Binding a bacterial VOC family protein at this site meant pairing with an exposed strand edge while covering the mostly nonpolar surface beside it. The strand offered backbone hydrogen bonds, and the surrounding patch mixed small and bulky side chains with scattered polar groups. All structures and effects described here were computed, with each outcome based on how a predicted interface was rated rather than on a measurement.

Target: MLAEIMVVDFDPAVRWYGSFFGRPPDRRPMDGLVEWQLTDGGGLQLFRKADCRGGVNVTIAVDDVDAHLATLAERGISGETFDTPSGQLRLATLRDPEGNTITLAQGLQP

Starting binder: SEEEERRRRKRRVLLIHAIEMLEEELETGEREPPNVFIAPGDGFVMQIPNADLSDEEIEELIKELRELLKQ

Modelled complex:
């Protein structure tokens, strides 16, 4: 399963997600389409659409949100952390160049 | 193993977040775009088509997600 994000400005988006994941796309099936494999069953796909942008919000589970944000900050990507009211999760919300939301999520309970 | 436990924790994190997001949407009446939840290295992927769901459908989905948390 691939989370498909449609973007108008493809090259800037490819660069942003490359910095976000810390690597170039894993696959380029065709012109205007790139993919990162995040798990055996799924990943993220960027698809160029001249007249359509958006798609889905993506939430990615990580071991340590603060460490992840520190790495991203070195690459010029910033985000804000937020602990949920239940105290169970720490979230980091990020925006790609076209306004799509990417969330990193960490458990705060053992 | 430690790796299996880390994967289970990541799955739990995503289930909890999905439930809390859906509960907030019930309270506000506003819908987020569809959400995809990914646990790297675990094979767990889940998609929730929030924007297309009625309150009743969201309530039923929350029940299902809570059952998954018990497993």
């Amino acid at each position: 399963m691939l989370a498909e994000i449609m973007v108008v400005d493809f090259d800037p988006a490819v660069r942003w997600y490359g910095s976000f994941f810390g690597r170039p796309p894993d696959r380029r099936p065709m012109d205007g389409l790139v993919e990162w494999q995040l798990t055996d069953g799924g990943g993220l796909q960027l698809f160029r659409k001249a007249d359509c942008r958006g798609g889905v919000n993506v939430t990615i589970a990580v071991d340590d949100v603060d460490a992840h944000l520190a790495t991203l900050a070195e690459r010029g990507i910033s985000g804000e952390t937020f602990d949920t009211p239940s105290g169970q999760l720490r979230l980091a919300t990020l925006r790609d160049p076209e306004g799509n939301t990417i969330t990193l999520a960490q458990g705060l309970q053992p | 193993s430690e790796e299996e436990e880390r994967r289970r924790r990541k799955r739990r994190v995503l289930l909890i977040h999905a439930i809390e997001m859906l509960e907030e949407e019930l309270e506000t009446g506003e819908r987020e775009p569809p959400n995809v939840f990914i646990a790297p290295g675990d094979g767990f992927v889940m998609q929730i088509p929030n924007a297309d769901l009625s309150d009743e459908e969201i309530e039923e989905l929350i029940k299902e997600l809570r059952e998954l948390l018990k497993q």

In the starting model, the binder's first strand ran along target Asn57 to Ala61, and its first helix lay across Ala61, Leu89 and their neighbors. Its second strand reached target Met1.

The first design, N35I/V36R, was predicted to weaken binding. In the binder's first strand, Ile35 leaned on target Asn57, while Arg36 kept the backbone hydrogen bonds of Val36 but lost its contact with target Val56. Binder Pro33 and Pro34 also let go of Asn57. A charged side chain may have suited this nonpolar spot poorly, though neither substitution was tested alone.

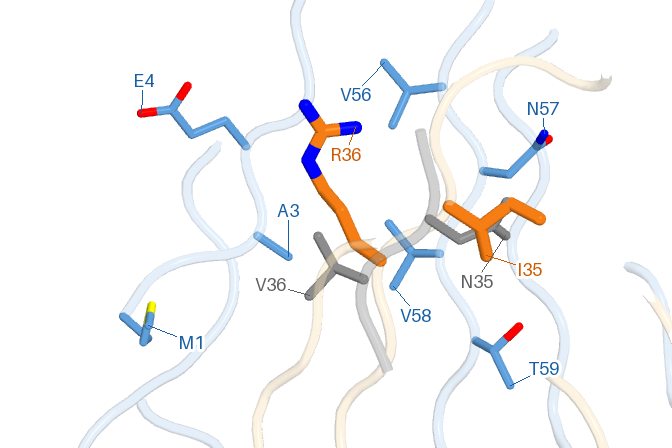
N35I/V36R near target Ala3, Val56, Asn57 and Thr59, with old side chains in gray, new ones in orange and target residues in blue. Here and below, any dashes link polar atoms that lie close in one sampled model; a bond that most other predictions lack is treated as absent in the text.

N35D/F44Y also gave weaker predicted binding. Asp35 formed a hydrogen bond to target Asn57, which Asn35 had only grazed, and position 44 in the second strand stayed at the fringe of target Thr39. The contacts did not explain the loss.

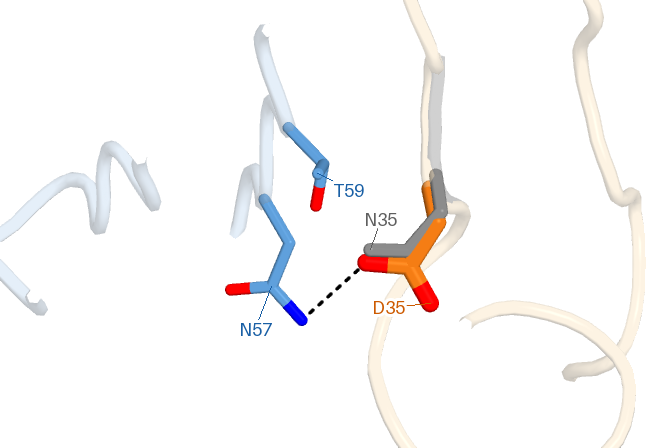
N35D beside target Asn57 and Thr59.

With K10M/V45I, predicted binding was stronger. On the helix, Met10 kept the contacts of Lys10 with target Ala61 and Val62 and added Asp63. In the second strand, the extra carbon of Ile45 extended its reach from target Met1 to Gly42. Either gain in packing could have contributed, and the pair became the current lead.

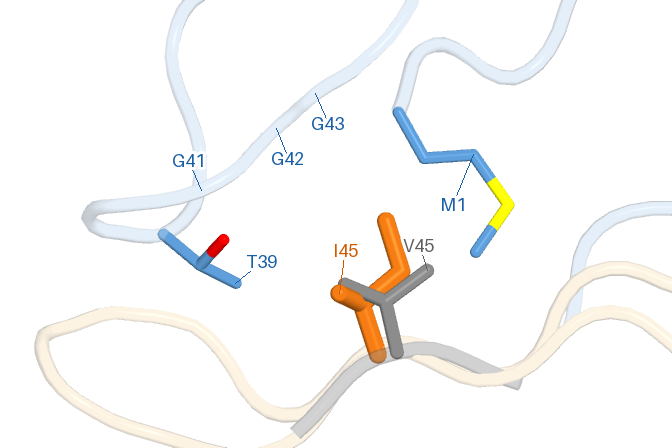
V45I with target Met1, Thr39 and Gly41 to Gly43.

L14F was predicted to weaken binding sharply. This helix position rested on target Ala61 both before and after, so the ring found no new partner. It may have been too bulky for the space between helix and strand, although the contacts alone did not show this.

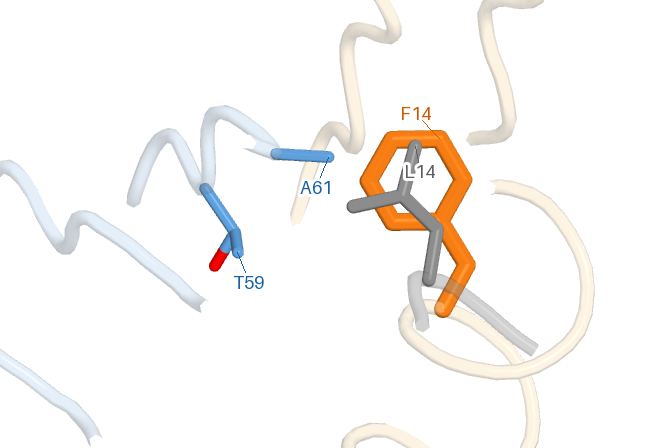
L14F beside target Thr59 and Ala61.

M10Y strengthened predicted binding. Tyr10 covered target Ala61, Val62 and Asp63 as methionine had, and added a hydrogen bond to Asp63. A ring bearing a hydroxyl plausibly suited this boundary between nonpolar surface and an acidic group. Binder Pro33 also settled against target Gly55 and Val56. Tyr10 joined Ile45 in the current lead.

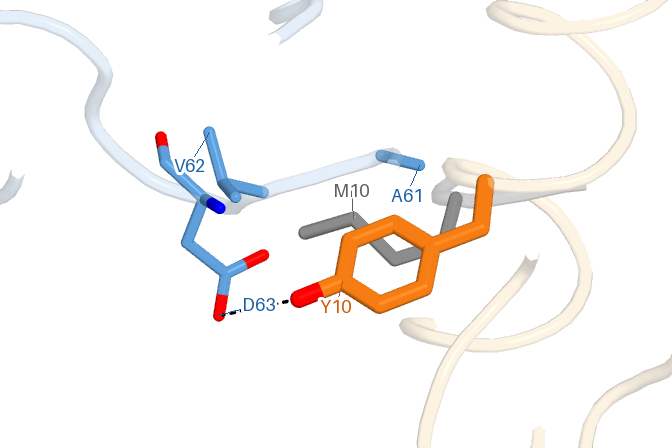
M10Y with target Ala61, Val62 and Asp63.

Predicted binding weakened with I45S. In the current lead, Ile45 lay across target Met1, Thr39, Gly42 and Gly43, whereas serine scarcely reached Met1. Glycines leave their backbone open for a neighbor to cover, and a short polar side chain apparently could not do so.

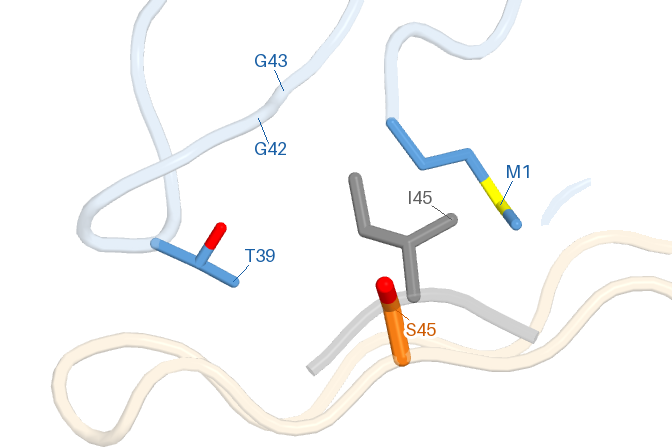
I45S with target Met1, Thr39, Gly42 and Gly43.

The reversion I45V was likewise predicted to weaken binding. Valine held on to target Met1 but gave up Thr39 and the glycines. This isolated a benefit of Ile45 and suggested that reach mattered as well as nonpolar character.

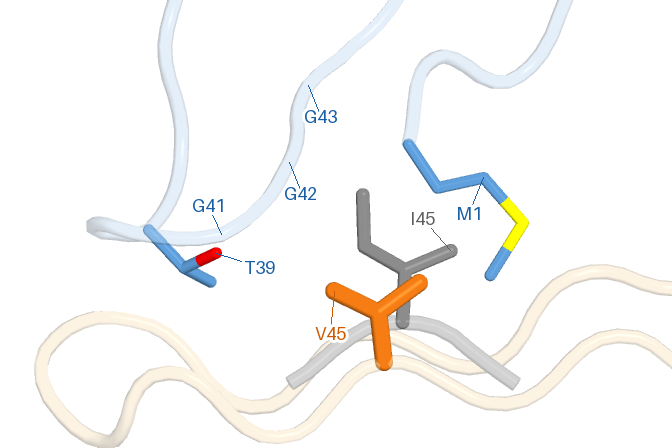
I45V with target Met1, Thr39 and Gly41 to Gly43.

L14I/P40A made predicted binding much weaker. Ile14 touched target Thr59 as well as Ala61, but in the loop after the first strand, Ala40 lost the packing of Pro40 against target Ile60 and Ala61. Binder Gly41 also lost its backbone hydrogen bond to target Leu38. A looser loop or a poorly fitting branch on the helix could each have been responsible.

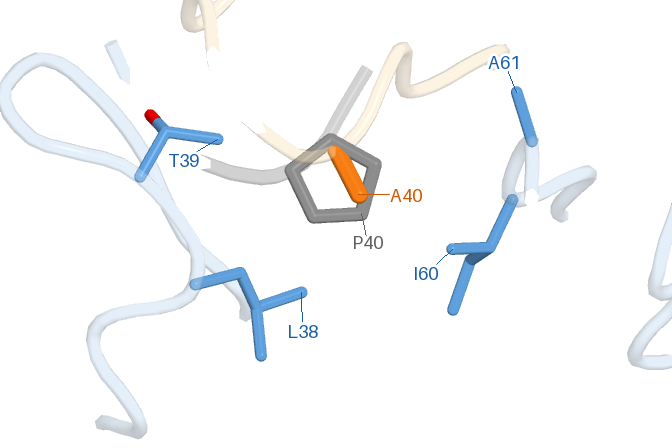
P40A with target Leu38, Thr39, Ile60 and Ala61.

E20D left predicted binding essentially unchanged. Further along the helix, Glu20 had formed a hydrogen bond to target Ser86, while the shorter Asp20 only brushed target Thr84 and Leu89. That bond seemed to contribute little, perhaps because water competes well for such groups. The current lead kept Glu20.

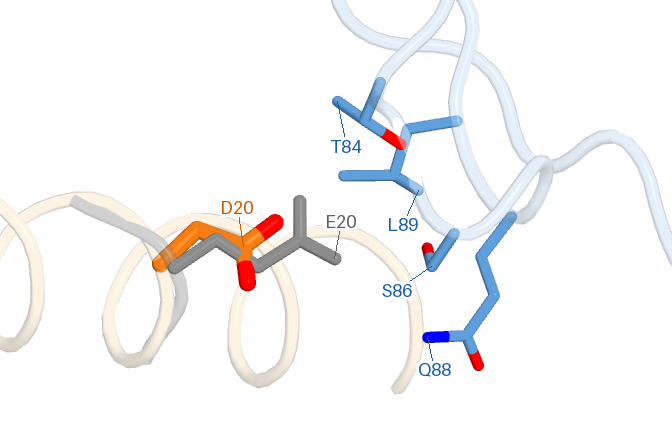
E20D near target Thr84, Ser86, Gln88 and Leu89.

For R6L/Y10R, predicted binding was weaker. Near the start of the helix, Arg6 had only skimmed target Asp63, and Leu6 made no lasting contact. Arg10 formed a salt bridge with Asp63 and still touched target Ala61, but no longer packed against Val62 or Asp63. Binder Arg9 lost its own salt bridge to Asp63, so one ion pair had replaced another.

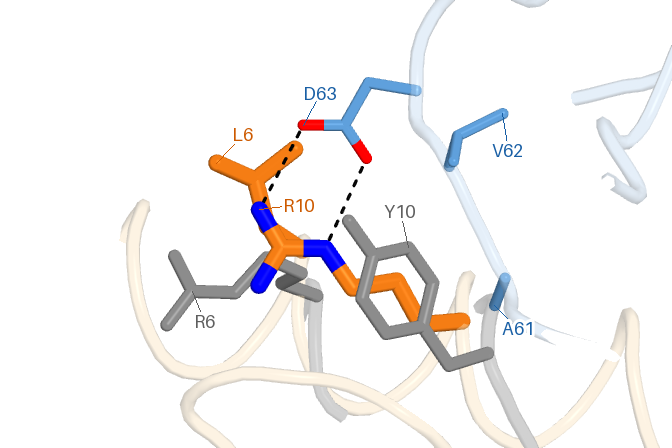
R6L/Y10R with target Ala61, Val62 and Asp63.

P40I was predicted to weaken binding. Isoleucine kept the loop's contact with target Ile60 and exchanged Ala61 for Leu38, while binder Gly41 lost its backbone hydrogen bond to target Asp40. Proline restricts the backbone, and it may have held the loop in a shape that nonpolar bulk alone could not maintain.

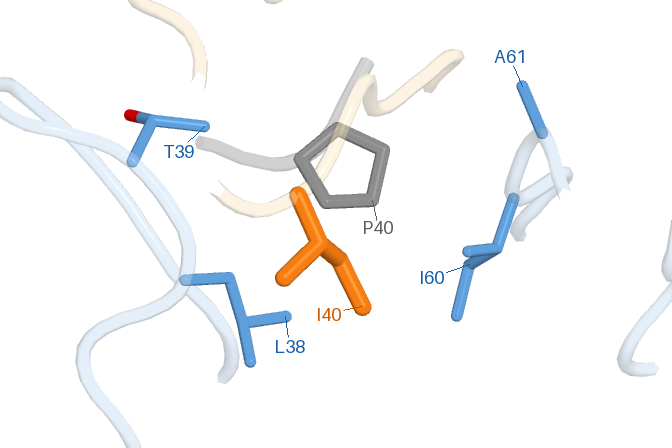
P40I with target Leu38, Thr39, Ile60 and Ala61.

R6E/L14Y brought a large drop in predicted binding. Glu6 placed a negative charge close to target Asp63. Tyr14 spread over target Thr59, Ile60 and Ala61 and formed a hydrogen bond to the Ala61 backbone, but binder Val13 lost target Gln106 and binder Ile38 lost Ile60. Charge repulsion and crowding by the ring were both plausible, and their shares could not be separated.

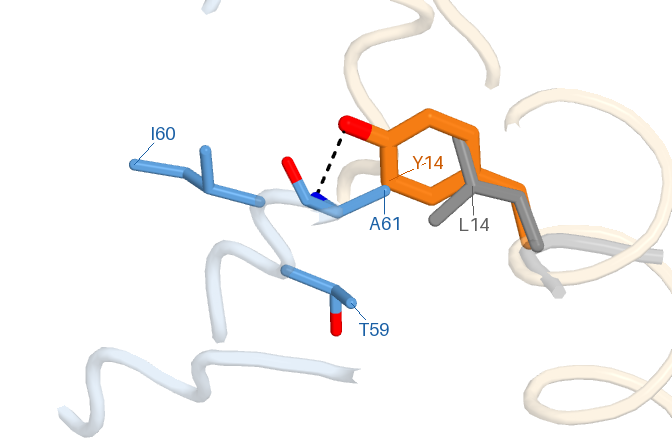
L14Y with target Thr59, Ile60 and Ala61.

Y10R alone weakened predicted binding. Arginine again paired with target Asp63 while binder Arg9 lost that partner, and the packing on target Val62 disappeared. This substitution was therefore enough to cause a loss without R6L. The broad cover of tyrosine appeared to be worth more than another positive charge.

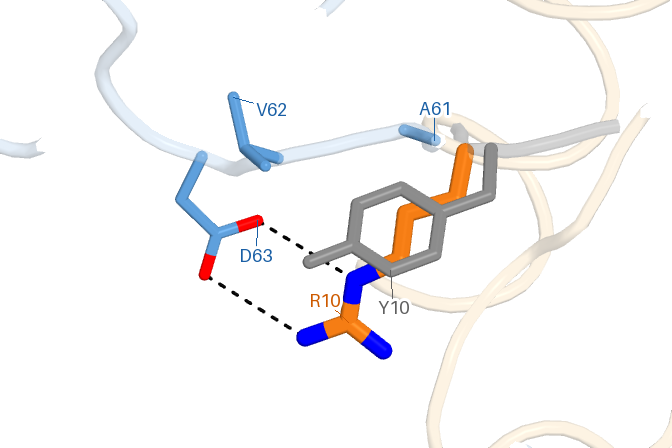
Y10R with target Ala61, Val62 and Asp63.

With G41I, predicted binding was far weaker. Binder Gly41 had made backbone hydrogen bonds to target Leu38 and Asp40, whereas Ile41 had no stable contact. Binder Ile38 also came away from target Val58 and Ile60. Glycine can adopt backbone angles that a branched residue resists, so the loop probably changed shape and disturbed the adjoining strand.

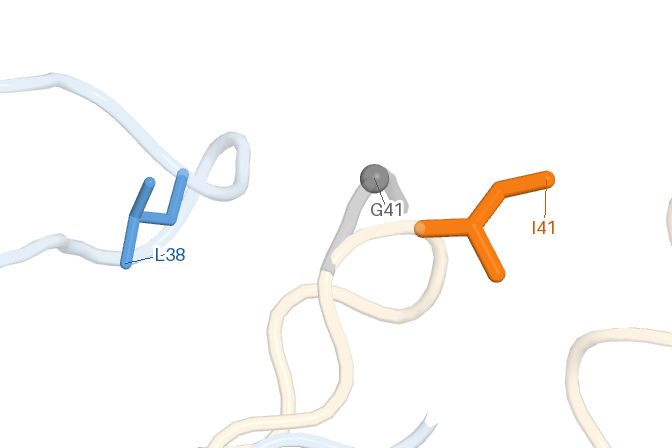
G41I near target Leu38.

P40L was predicted to weaken binding greatly. Like isoleucine, leucine touched target Leu38 and Ile60 but left Ala61, and this time binder Ile38 lost both Val58 and Ile60 on the target. The result again pointed to a need for proline's compact, constrained shape.

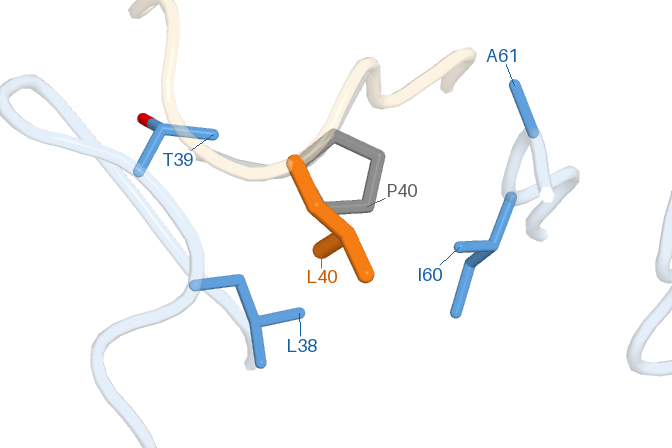
P40L with target Leu38, Thr39, Ile60 and Ala61.

N35A gave stronger predicted binding and was kept. Alanine, like asparagine, made only glancing contact with target Asn57, but neighboring binder Val36 now packed against target Val58. A smaller side chain may have let the strand settle more snugly. The earlier isoleucine and aspartate had engaged Asn57 more directly in designs that fared worse, though each came with a second substitution.

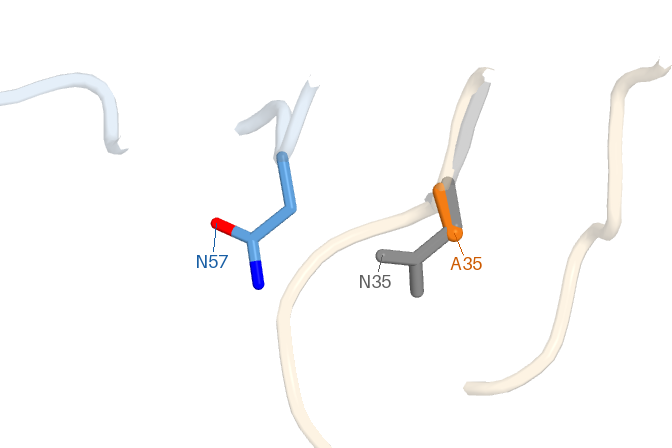
N35A beside target Asn57.

This last design was the best overall. It differed from the start by K10Y/N35A/V45I, and its predicted binding was much stronger, with a confidently modelled interface.

Final binder: SEEEERRRRYRRVLLIHAIEMLEEELETGEREPPAVFIAPGDGFIMQIPNADLSDEEIEELIKELRELLKQ

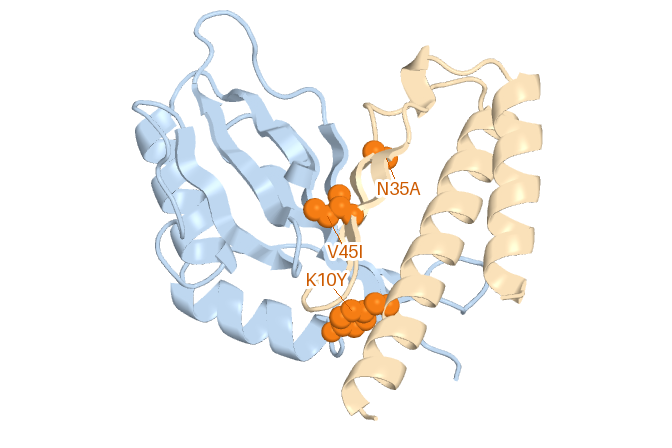
The final complex, with the target in pale blue, the binder in pale orange and the side chains that differ from the start as orange spheres.

The predictions favored a binder built around backbone pairing with target Asn57, Thr59 and Ala61, supplied by binder Pro34, Val36 and Ile38, with nonpolar side chains covering target Ala3, Val58 and Ile60. Position 35 did best when small. The following loop favored Pro40 and Gly41, and position 45 needed a nonpolar side chain long enough to span target Met1, Thr39 and the nearby glycines.

On the helix, the models preferred tyrosine at position 10, to both pack and hydrogen-bond at target Asp63, and leucine at position 14 against Ala61. Binder Val13, Ile16 and His17 covered the patch around target Leu89 but were never varied, while position 20 accepted either acidic residue. The predictions argued against a ring at position 14, branched side chains at 40 or 41, a shorter residue at 45, and giving up packing at position 10 for a salt bridge.